# A minibinder against a Eubacteriales ATP-binding protein

A tryptophan on one of the target's helices marked the site, with isoleucines and an arginine just beyond it and a loop just before. The target was an ATP-binding protein from Eubacteriales, possibly a single domain of it, and the binder had 69 residues. The structures and binding effects described here, however plausible, were computed and never measured.

Target sequence: MTLNKFSVTADLDYSPESIDSFINICEGLISCITNDSSAKYFLKTAVDELSVNSIQHGYLKKSGKIRVCIERREDKIYLEIADHGIGIDPSAVNINREAQTEEDLQPNGWAMAILNRISNGVSIRSNHPRGAIVSLSINLPFNH

Starting binder: MSEEEIRKLFAELKKILKKFVKDKEYNDKDMKRALEIVKILEENGAKDIFSGDKDYPLVIFAIRQIVNQ

Structure prediction before any mutation:
Amino acid sequence: MTLNKFSVTADLDYSPESIDSFINICEGLISCITNDSSAKYFLKTAVDELSVNSIQHGYLKKSGKIRVCIERREDKIYLEIADHGIGIDPSAVNINREAQTEEDLQPNGWAMAILNRISNGVSIRSNHPRGAIVSLSINLPFNH
Amino acid sequence: MSEEEIRKLFAELKKILKKFVKDKEYNDKDMKRALEIVKILEENGAKDIFSGDKDYPLVIFAIRQIVNQ
Repeated sequence: MTLNKFSVTADLDYSPESIDSFINICEGLISCITNDSSAKYFLKTAVDELSVNSIQHGYLKKSGKIRVCIERREDKIYLEIADHGIGIDPSAVNINREAQTEEDLQPNGWAMAILNRISNGVSIRSNHPRGAIVSLSINLPFNH
Repeated sequence: MSEEEIRKLFAELKKILKKFVKDKEYNDKDMKRALEIVKILEENGAKDIFSGDKDYPLVIFAIRQIVNQ
């Protein structure tokens, strides 16, 4: 049994304690909106990677607030992560393209490129008054 | 199969994934080879060799998603 209309927005102060609990909560929420094991793995991976990316790039490896939105509308699931850090990194401007540069495809940092390739695409835009908003979506069934 | 051989196969798989991610083109040779490598790695305990490596499960997952599109 899954919900075909669902929306949750959560505000989180980043910390080791809160991020682990948040990831567990997100797994539960994702299970409410899809039974597709591949979609669940992908979305959990995306939440983790986008949250870490926000802290590393937006807050320069410090702490800060992030907002996470998980939403299902019909046969699409949307994920959005927003921060109030330093905003869009000039080197990350290329993420708004359909393809990543070869530097973005380094073996140890492939997660964002993979998320972009196998989702409907990763989008980055400015947050107000500052920061970045990173979003993506997937279709259900995820692999059809 | 030796650990060295397994690591070489995973490196080859990552090169194929790079083509899929960068080029967005599917050629049958690379798709067949990627699935062959995944099968060999799973049959030969690569999961244990790459335990703790976050790239390994993600690369396997990405290959399966891309090839099954």

The binder faced the target with helices 1 and 4. Each variant was built on the current lead, and its substitutions were kept only if it took over that role.

## Helix 1 and the binder's tail

The first variant combined K14E and F20W. Binder Lys14 lay against target Trp110, and the backbone of Phe20 hydrogen-bonded to target Arg117. Introducing the pair was predicted to lower binding. The pose shifted, moving Glu14 onto target Leu105 and bringing binder Asp55 near the like charge of target Glu49. These changes may have outweighed Trp20's new packing on target Arg117 and Ile118.

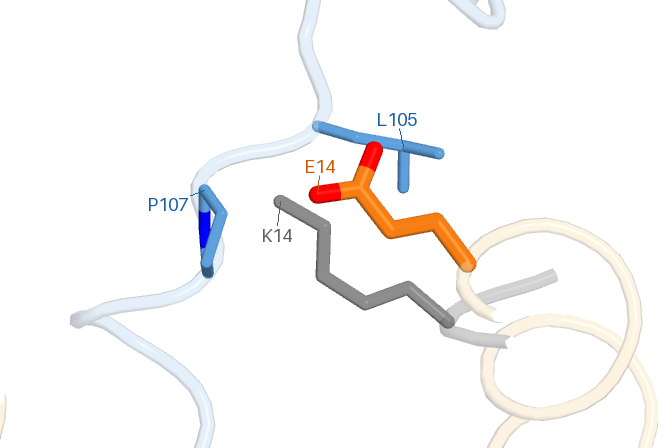
K14E near target Leu105 and Pro107, with the old binder laid onto the new pose, the old side chain gray, the new one orange and target residues blue. Only one of the repeated predictions is pictured each time, with dashes for its possible hydrogen bonds; the discussion ignores those that don't recur across predictions.

K18F and Q69E came next. Binder Lys18 rested on target Leu105, while Gln69 only grazed target Arg117 and Asn143. The predicted change in binding was an increase, and this variant became the current lead. Phe18 spread over the target's Ala99 to Glu102 stretch, Leu105 and Trp110, and Glu69 formed a salt bridge with Arg117. Either the broad ring or the charge pairing could have been responsible.

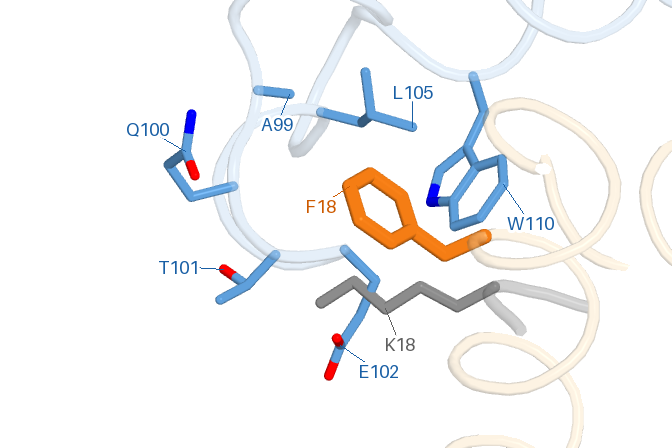
K18F among target Ala99, Gln100, Thr101, Glu102, Leu105 and Trp110.

F18T, V21L and V59A replaced that ring, a valine packed on target Arg117 and another that scarcely reached target Ile114. With these, the binder likely ranked alongside the current lead. Thr18 covered less of the loop but hydrogen-bonded to target Trp110, Leu21 added target Ala113 and Ile114, and Ala59 met Trp110. Gains and losses may have cancelled.

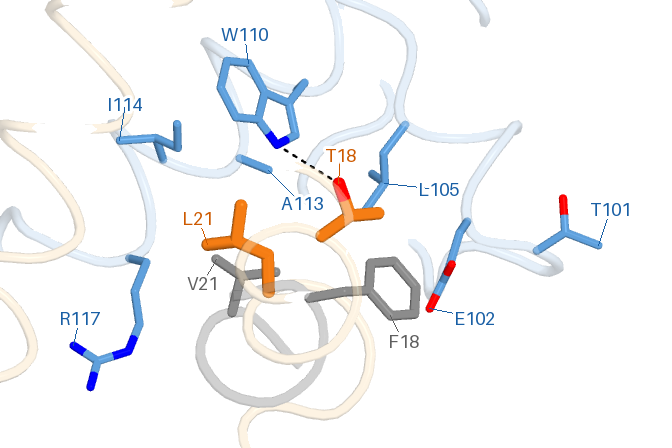
F18T and V21L with target Glu102, Leu105, Trp110, Ala113, Ile114 and Arg117.

K15R, Q65D and E69K were tried together. Binder Lys15 touched target Glu102, Gln65 hydrogen-bonded to target Ser38 and packed on Ile118 and Phe142, and Glu69 held the salt bridge. Introducing them lowered predicted binding. Arg15 kept its contact, but the shorter Asp65 lost Ser38 and Phe142, and Lys69 lay against target His144. Giving up both the hydrogen bond and the charge pair was a plausible cause.

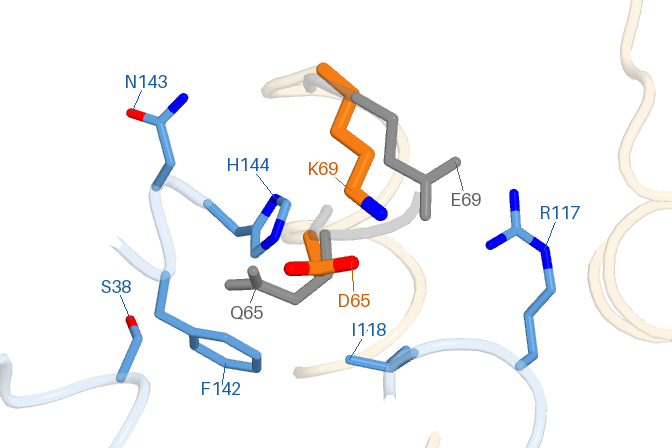
Q65D and E69K near target Ser38, Arg117, Ile118, Phe142 and His144.

## Helix 4 and the neighboring contacts

D55N removed the charge from a binder aspartate lying on target Trp110. The computed change in binding was a large decrease. Asn55 only brushed target Glu49, Pro107 and Ala111, while binder Leu17 and Ala62 both lost target Ile114. In this background the hydrophobic contacts seemed to loosen, though why so small a change did that was unclear.

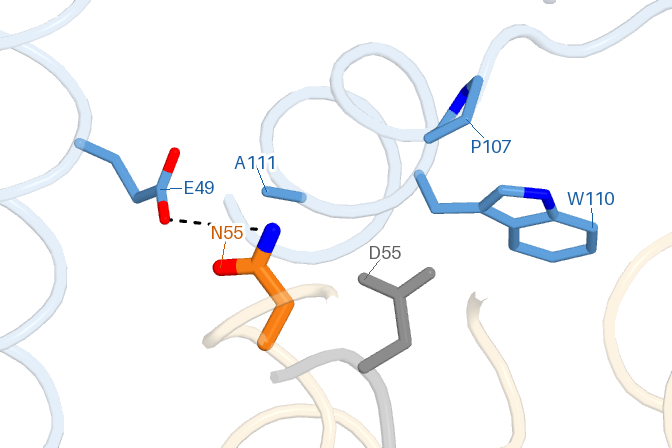
D55N near target Glu49, Pro107, Trp110 and Ala111.

P57R replaced a binder proline at the fringe of target Tyr41. With it, the binder likely ranked level with the current lead. Arg57 packed on the tyrosine, but binder Asp55 lost target Trp110 and Gln65 lost target Phe142, perhaps an even trade.

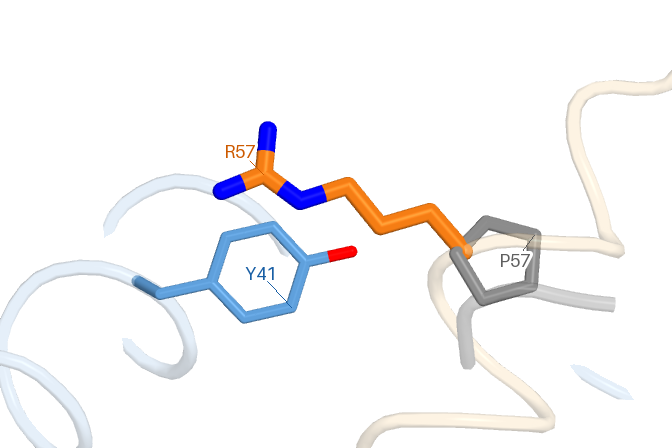
P57R beside target Tyr41.

K15Y and F61H altered the binder's contact with target Glu102 and the ring that sat on target Ser38, Tyr41 and Phe42. Introducing both was predicted to weaken binding greatly. Tyr15 hardly reached Glu102, and His61 lost Phe42. A polar ring may have suited that greasy patch poorly, although losing lysine's charge beside the glutamate could also have mattered.

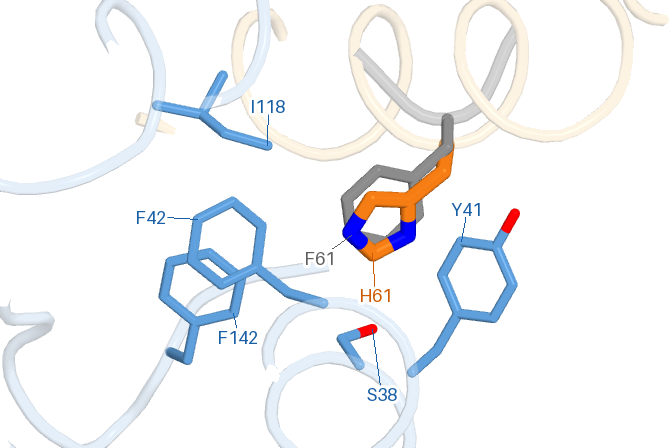
F61H with target Ser38, Tyr41, Phe42, Ile118 and Phe142.

F20M, V59I and F61I changed the binder residue whose backbone bonded to target Arg117, the valine near target Ile114 and that same ring. Predicted binding showed essentially no change. Met20 kept the backbone bond, which needed no particular side chain, and Ile59 reached target Trp110. Ile61 lost target Phe42, but binder Leu58 picked it up, possibly compensating.

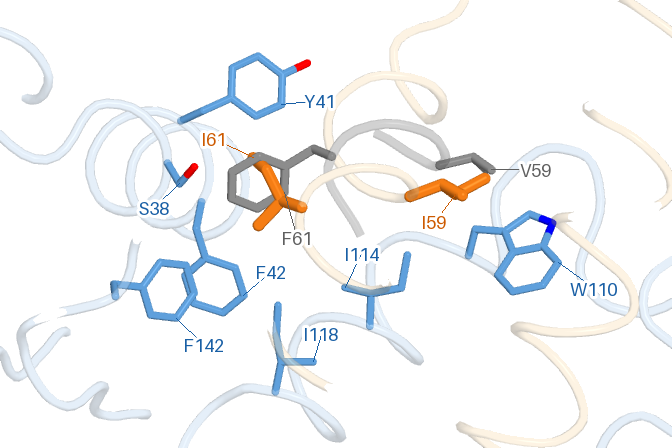
F61I and V59I near target Ser38, Tyr41, Phe42, Trp110 and Ile114.

K22V was paired with P57K. Binder Lys22 hydrogen-bonded to the backbone of target Asn96 and Ala99, and Pro57 skimmed target Tyr41. With the pair, the binder likely stood about even with the current lead. Val22 packed on Asn96 and Lys57 on Tyr41, so the lysine's bonds appeared replaceable, at least in this combination.

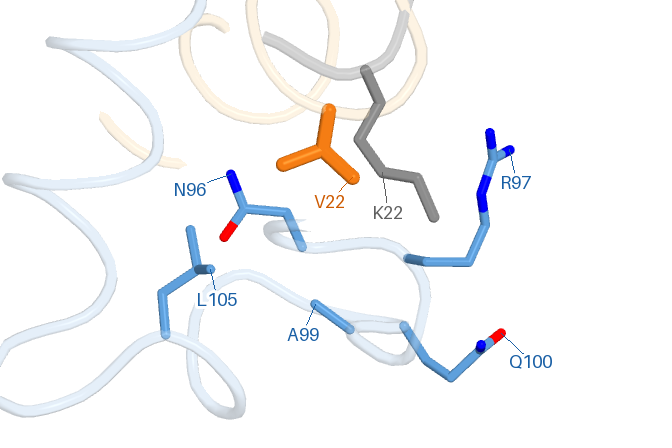
K22V beside target Asn96, Arg97, Ala99, Gln100 and Leu105.

## Around the target's Trp110 and Ile114

K15S and L17R replaced the binder lysine on target Glu102 and the leucine against target Trp110 and Ile114. Introducing them was expected to lower binding sharply. No reliable pose emerged, so new contacts could not be read. Forcing a charge between two hydrophobic side chains was one likely problem.

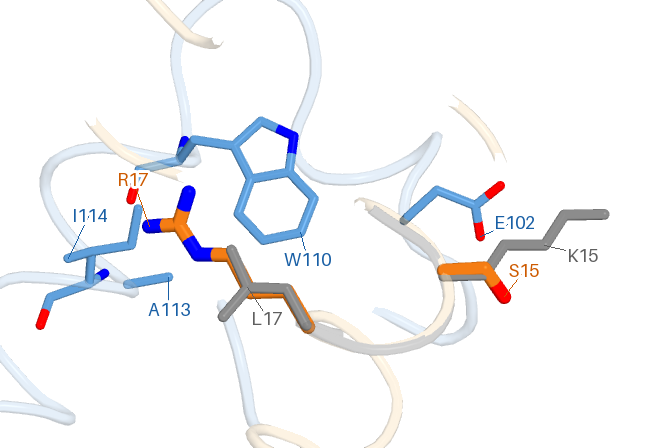
L17R and K15S, with the variant laid onto the earlier design's pose, near target Glu102, Trp110, Ala113 and Ile114.

L58F and F61Q both fell on helix 4. Binder Leu58 fitted against target Thr45, Ala111 and Ile114, and Phe61 against target Ser38, Tyr41 and Phe42. The predicted change was a steep decrease, again without a trustworthy pose. Crowding at 58, polarity at 61 or both could have spoiled the fit.

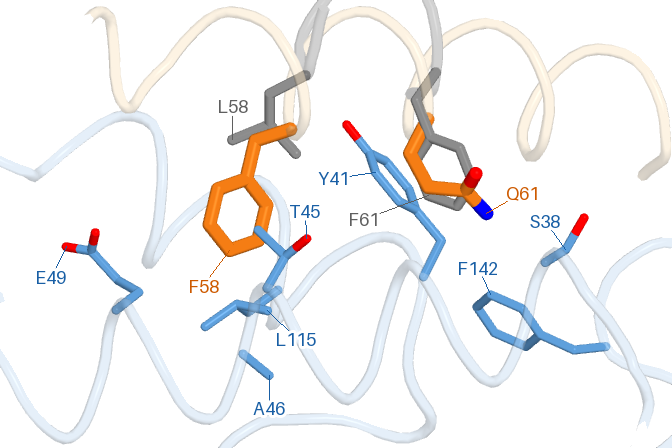
L58F and F61Q near target Ser38, Tyr41, Thr45, Glu49 and Leu115.

K14V shortened the binder lysine that lay on target Trp110. With it, the binder likely ranked below the current lead. Val14 touched target Leu105 instead, binder Leu17 lost Trp110, and Phe18 lost part of the loop. Glutamate had also missed the tryptophan, suggesting that lysine's long chain, and perhaps its charge, suited the indole ring.

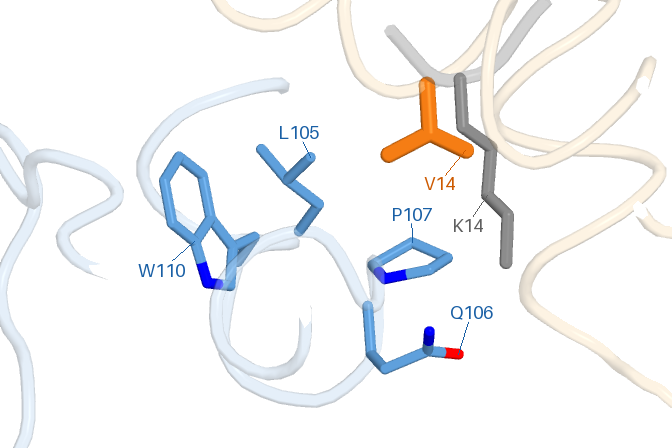
K14V near target Leu105, Gln106, Pro107 and Trp110.

L17N, made alone, altered the binder's contact with target Trp110 and Ile114. Introducing it was predicted to reduce binding severely, and the complex could not be modelled with confidence. Together with the arginine variant, this pointed to a need for a nonpolar side chain here.

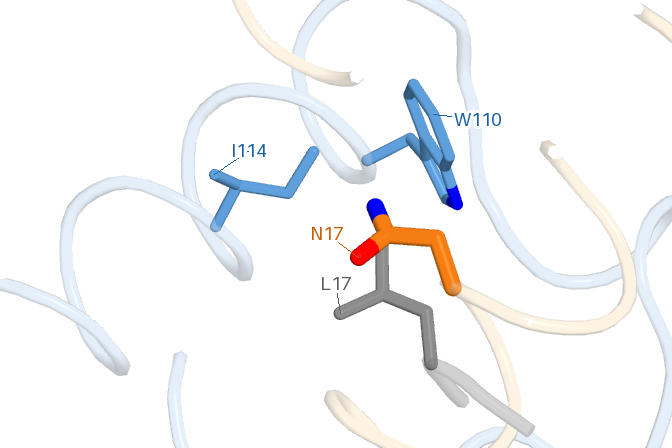
L17N beside target Trp110 and Ile114.

V21I added one carbon to the binder valine resting on target Arg117. The computed change in binding was an increase, and V21I joined the current lead. Ile21 kept Arg117 and also reached target Trp110 and Ala113, probably filling spare room. Leucine had likewise widened the contact, though its effect had been mixed with other substitutions.

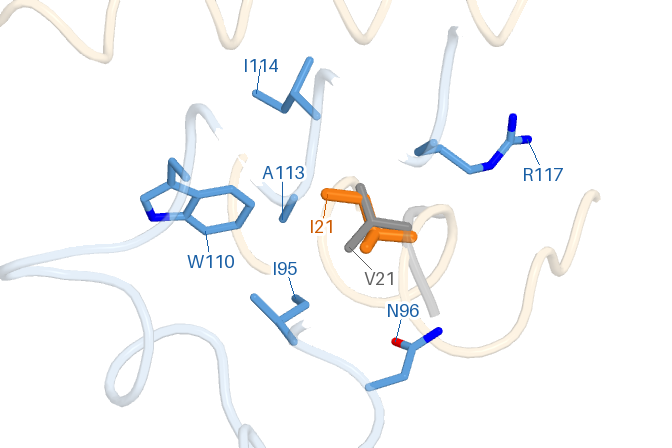
V21I among target Ile95, Asn96, Trp110, Ala113, Ile114 and Arg117.

## Along helix 4 and the edges of the site

F61L came with I63V. In this lead, binder Phe61 touched target Ser38, Tyr41, Phe42, Ile118 and Phe142, while Ile63 had no lasting target contact. With both, the binder likely fell below the current lead. Leu61 kept only Phe42 and Ile118, and binder Gln65 lost its bond to Ser38. Reduced coverage was a plausible reason, although isoleucine had been tolerated at 61 in other company.

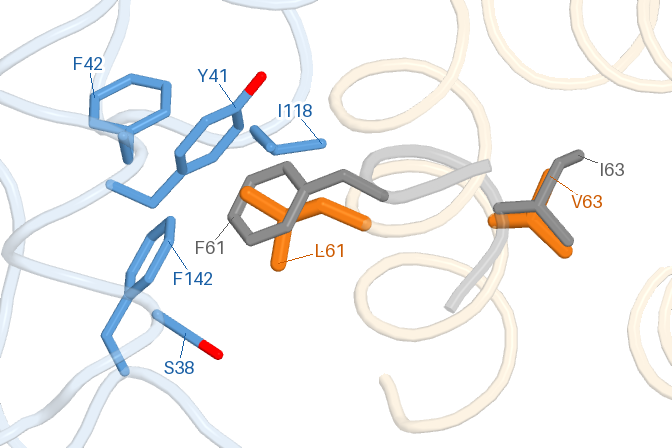
F61L with target Ser38, Tyr41, Phe42, Ile118 and Phe142.

P57R was tried on the newer lead, where the proline still only skirted target Tyr41. Introducing it left predicted binding about the same. Arg57 again gained the tyrosine while binder Asp55 lost target Trp110, apparently repeating the trade.

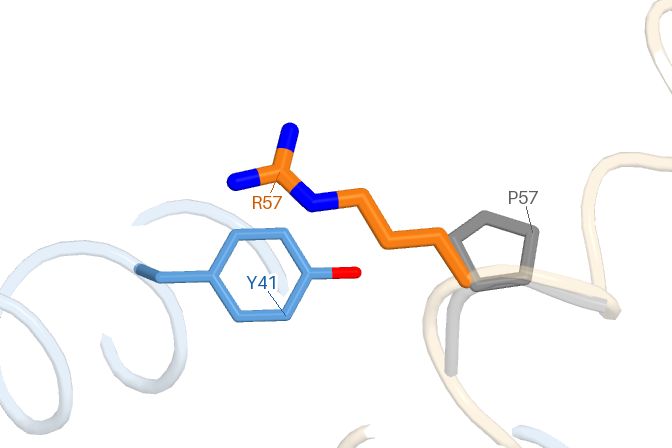
P57R next to target Tyr41.

Y26K, D55N and V59I were combined. Binder Tyr26 was by then only glancing off target Arg117, Asp55 lay on target Trp110, and Val59 was marginal to target Ile114. The predicted change was an increase, and all three were carried forward. Asn55 kept Trp110 and hydrogen-bonded to the backbone of target Pro107, Ile59 packed on Trp110, and Lys26 stayed peripheral. D55N alone had fared much worse on an earlier lead, and V59I had appeared in a neutral variant, so the gain probably depended on the combination or on Ile21.

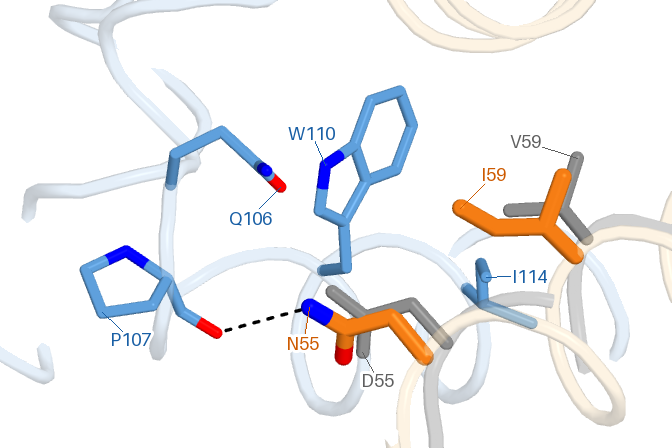
D55N and V59I near target Gln106, Pro107, Trp110 and Ile114.

F61Y added a hydroxyl to the binder ring on target Ser38, Tyr41 and Phe42. With it, the binder likely matched the current lead. Tyr61 kept that packing and hydrogen-bonded to Ser38, but the bonding may only have repaid the cost of taking the hydroxyl out of water.

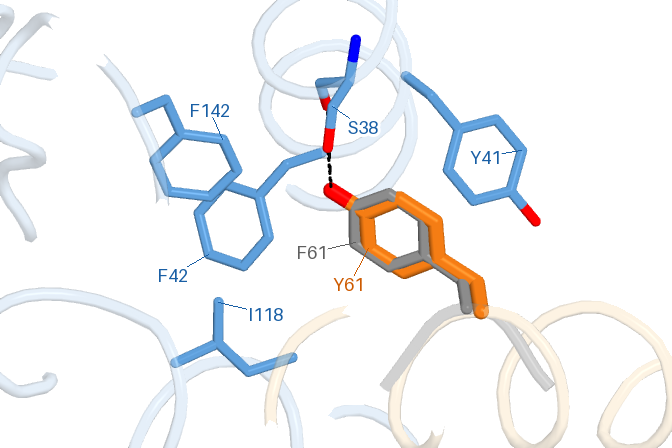
F61Y with target Ser38, Tyr41, Phe42, Ile118 and Phe142.

K15R and K26P replaced one binder lysine on target Glu102 and another at the edge of target Arg117. Introducing them was predicted to leave binding intact. Arg15 preserved the charge and contact, and Pro26 remained marginal, which probably explained the tie.

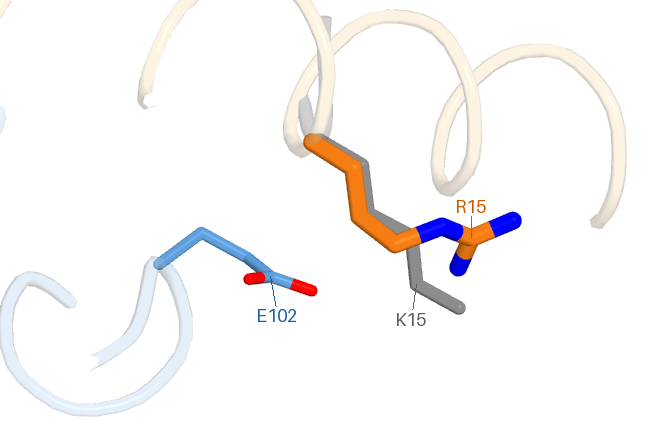
K15R beside target Glu102.

## The whole interface

The best design carried K18F, V21I, Y26K, D55N, V59I and Q69E. It was predicted to bind far better than the starting binder, with a confidently modelled interface.

Final binder: MSEEEIRKLFAELKKILFKFIKDKEKNDKDMKRALEIVKILEENGAKDIFSGDKNYPLIIFAIRQIVNE

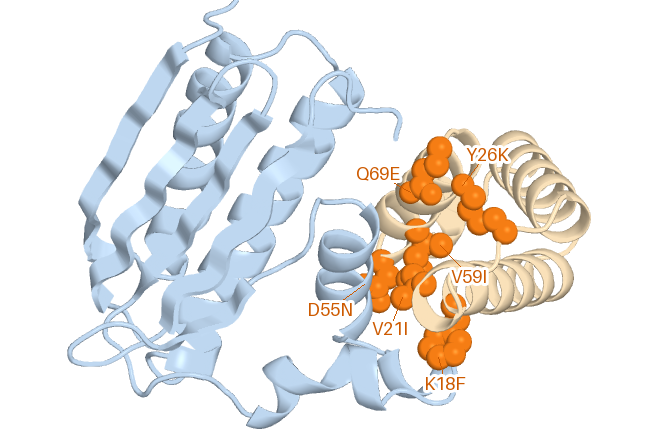
The final complex, with the target pale blue, the binder pale orange and the side chains that differ from the start as orange spheres.

The predictions favored a binder that enclosed target Trp110 and Ile114 in nonpolar side chains: leucines at 17 and 58, isoleucines at 21 and 59, and the long chain of Lys14. Binder Phe18 covered the target's loop, though threonine served alongside other changes. Phenylalanine or tyrosine at binder position 61 suited target Tyr41 and Phe42.

At the rim, the favored designs had a positive residue at 15 by target Glu102, Gln65 bonded to target Ser38, and Glu69 paired with target Arg117. Asn55 suited the target's Pro107 backbone only in the right company, while binder positions 26 and 57 appeared permissive. The predictions argued against polar residues at 17 and shorter ones at 14. Less directly, since these came with other substitutions, they disfavored histidine, glutamine or leucine at 61, a ring at 58, aspartate at 65 and a positive charge at 69.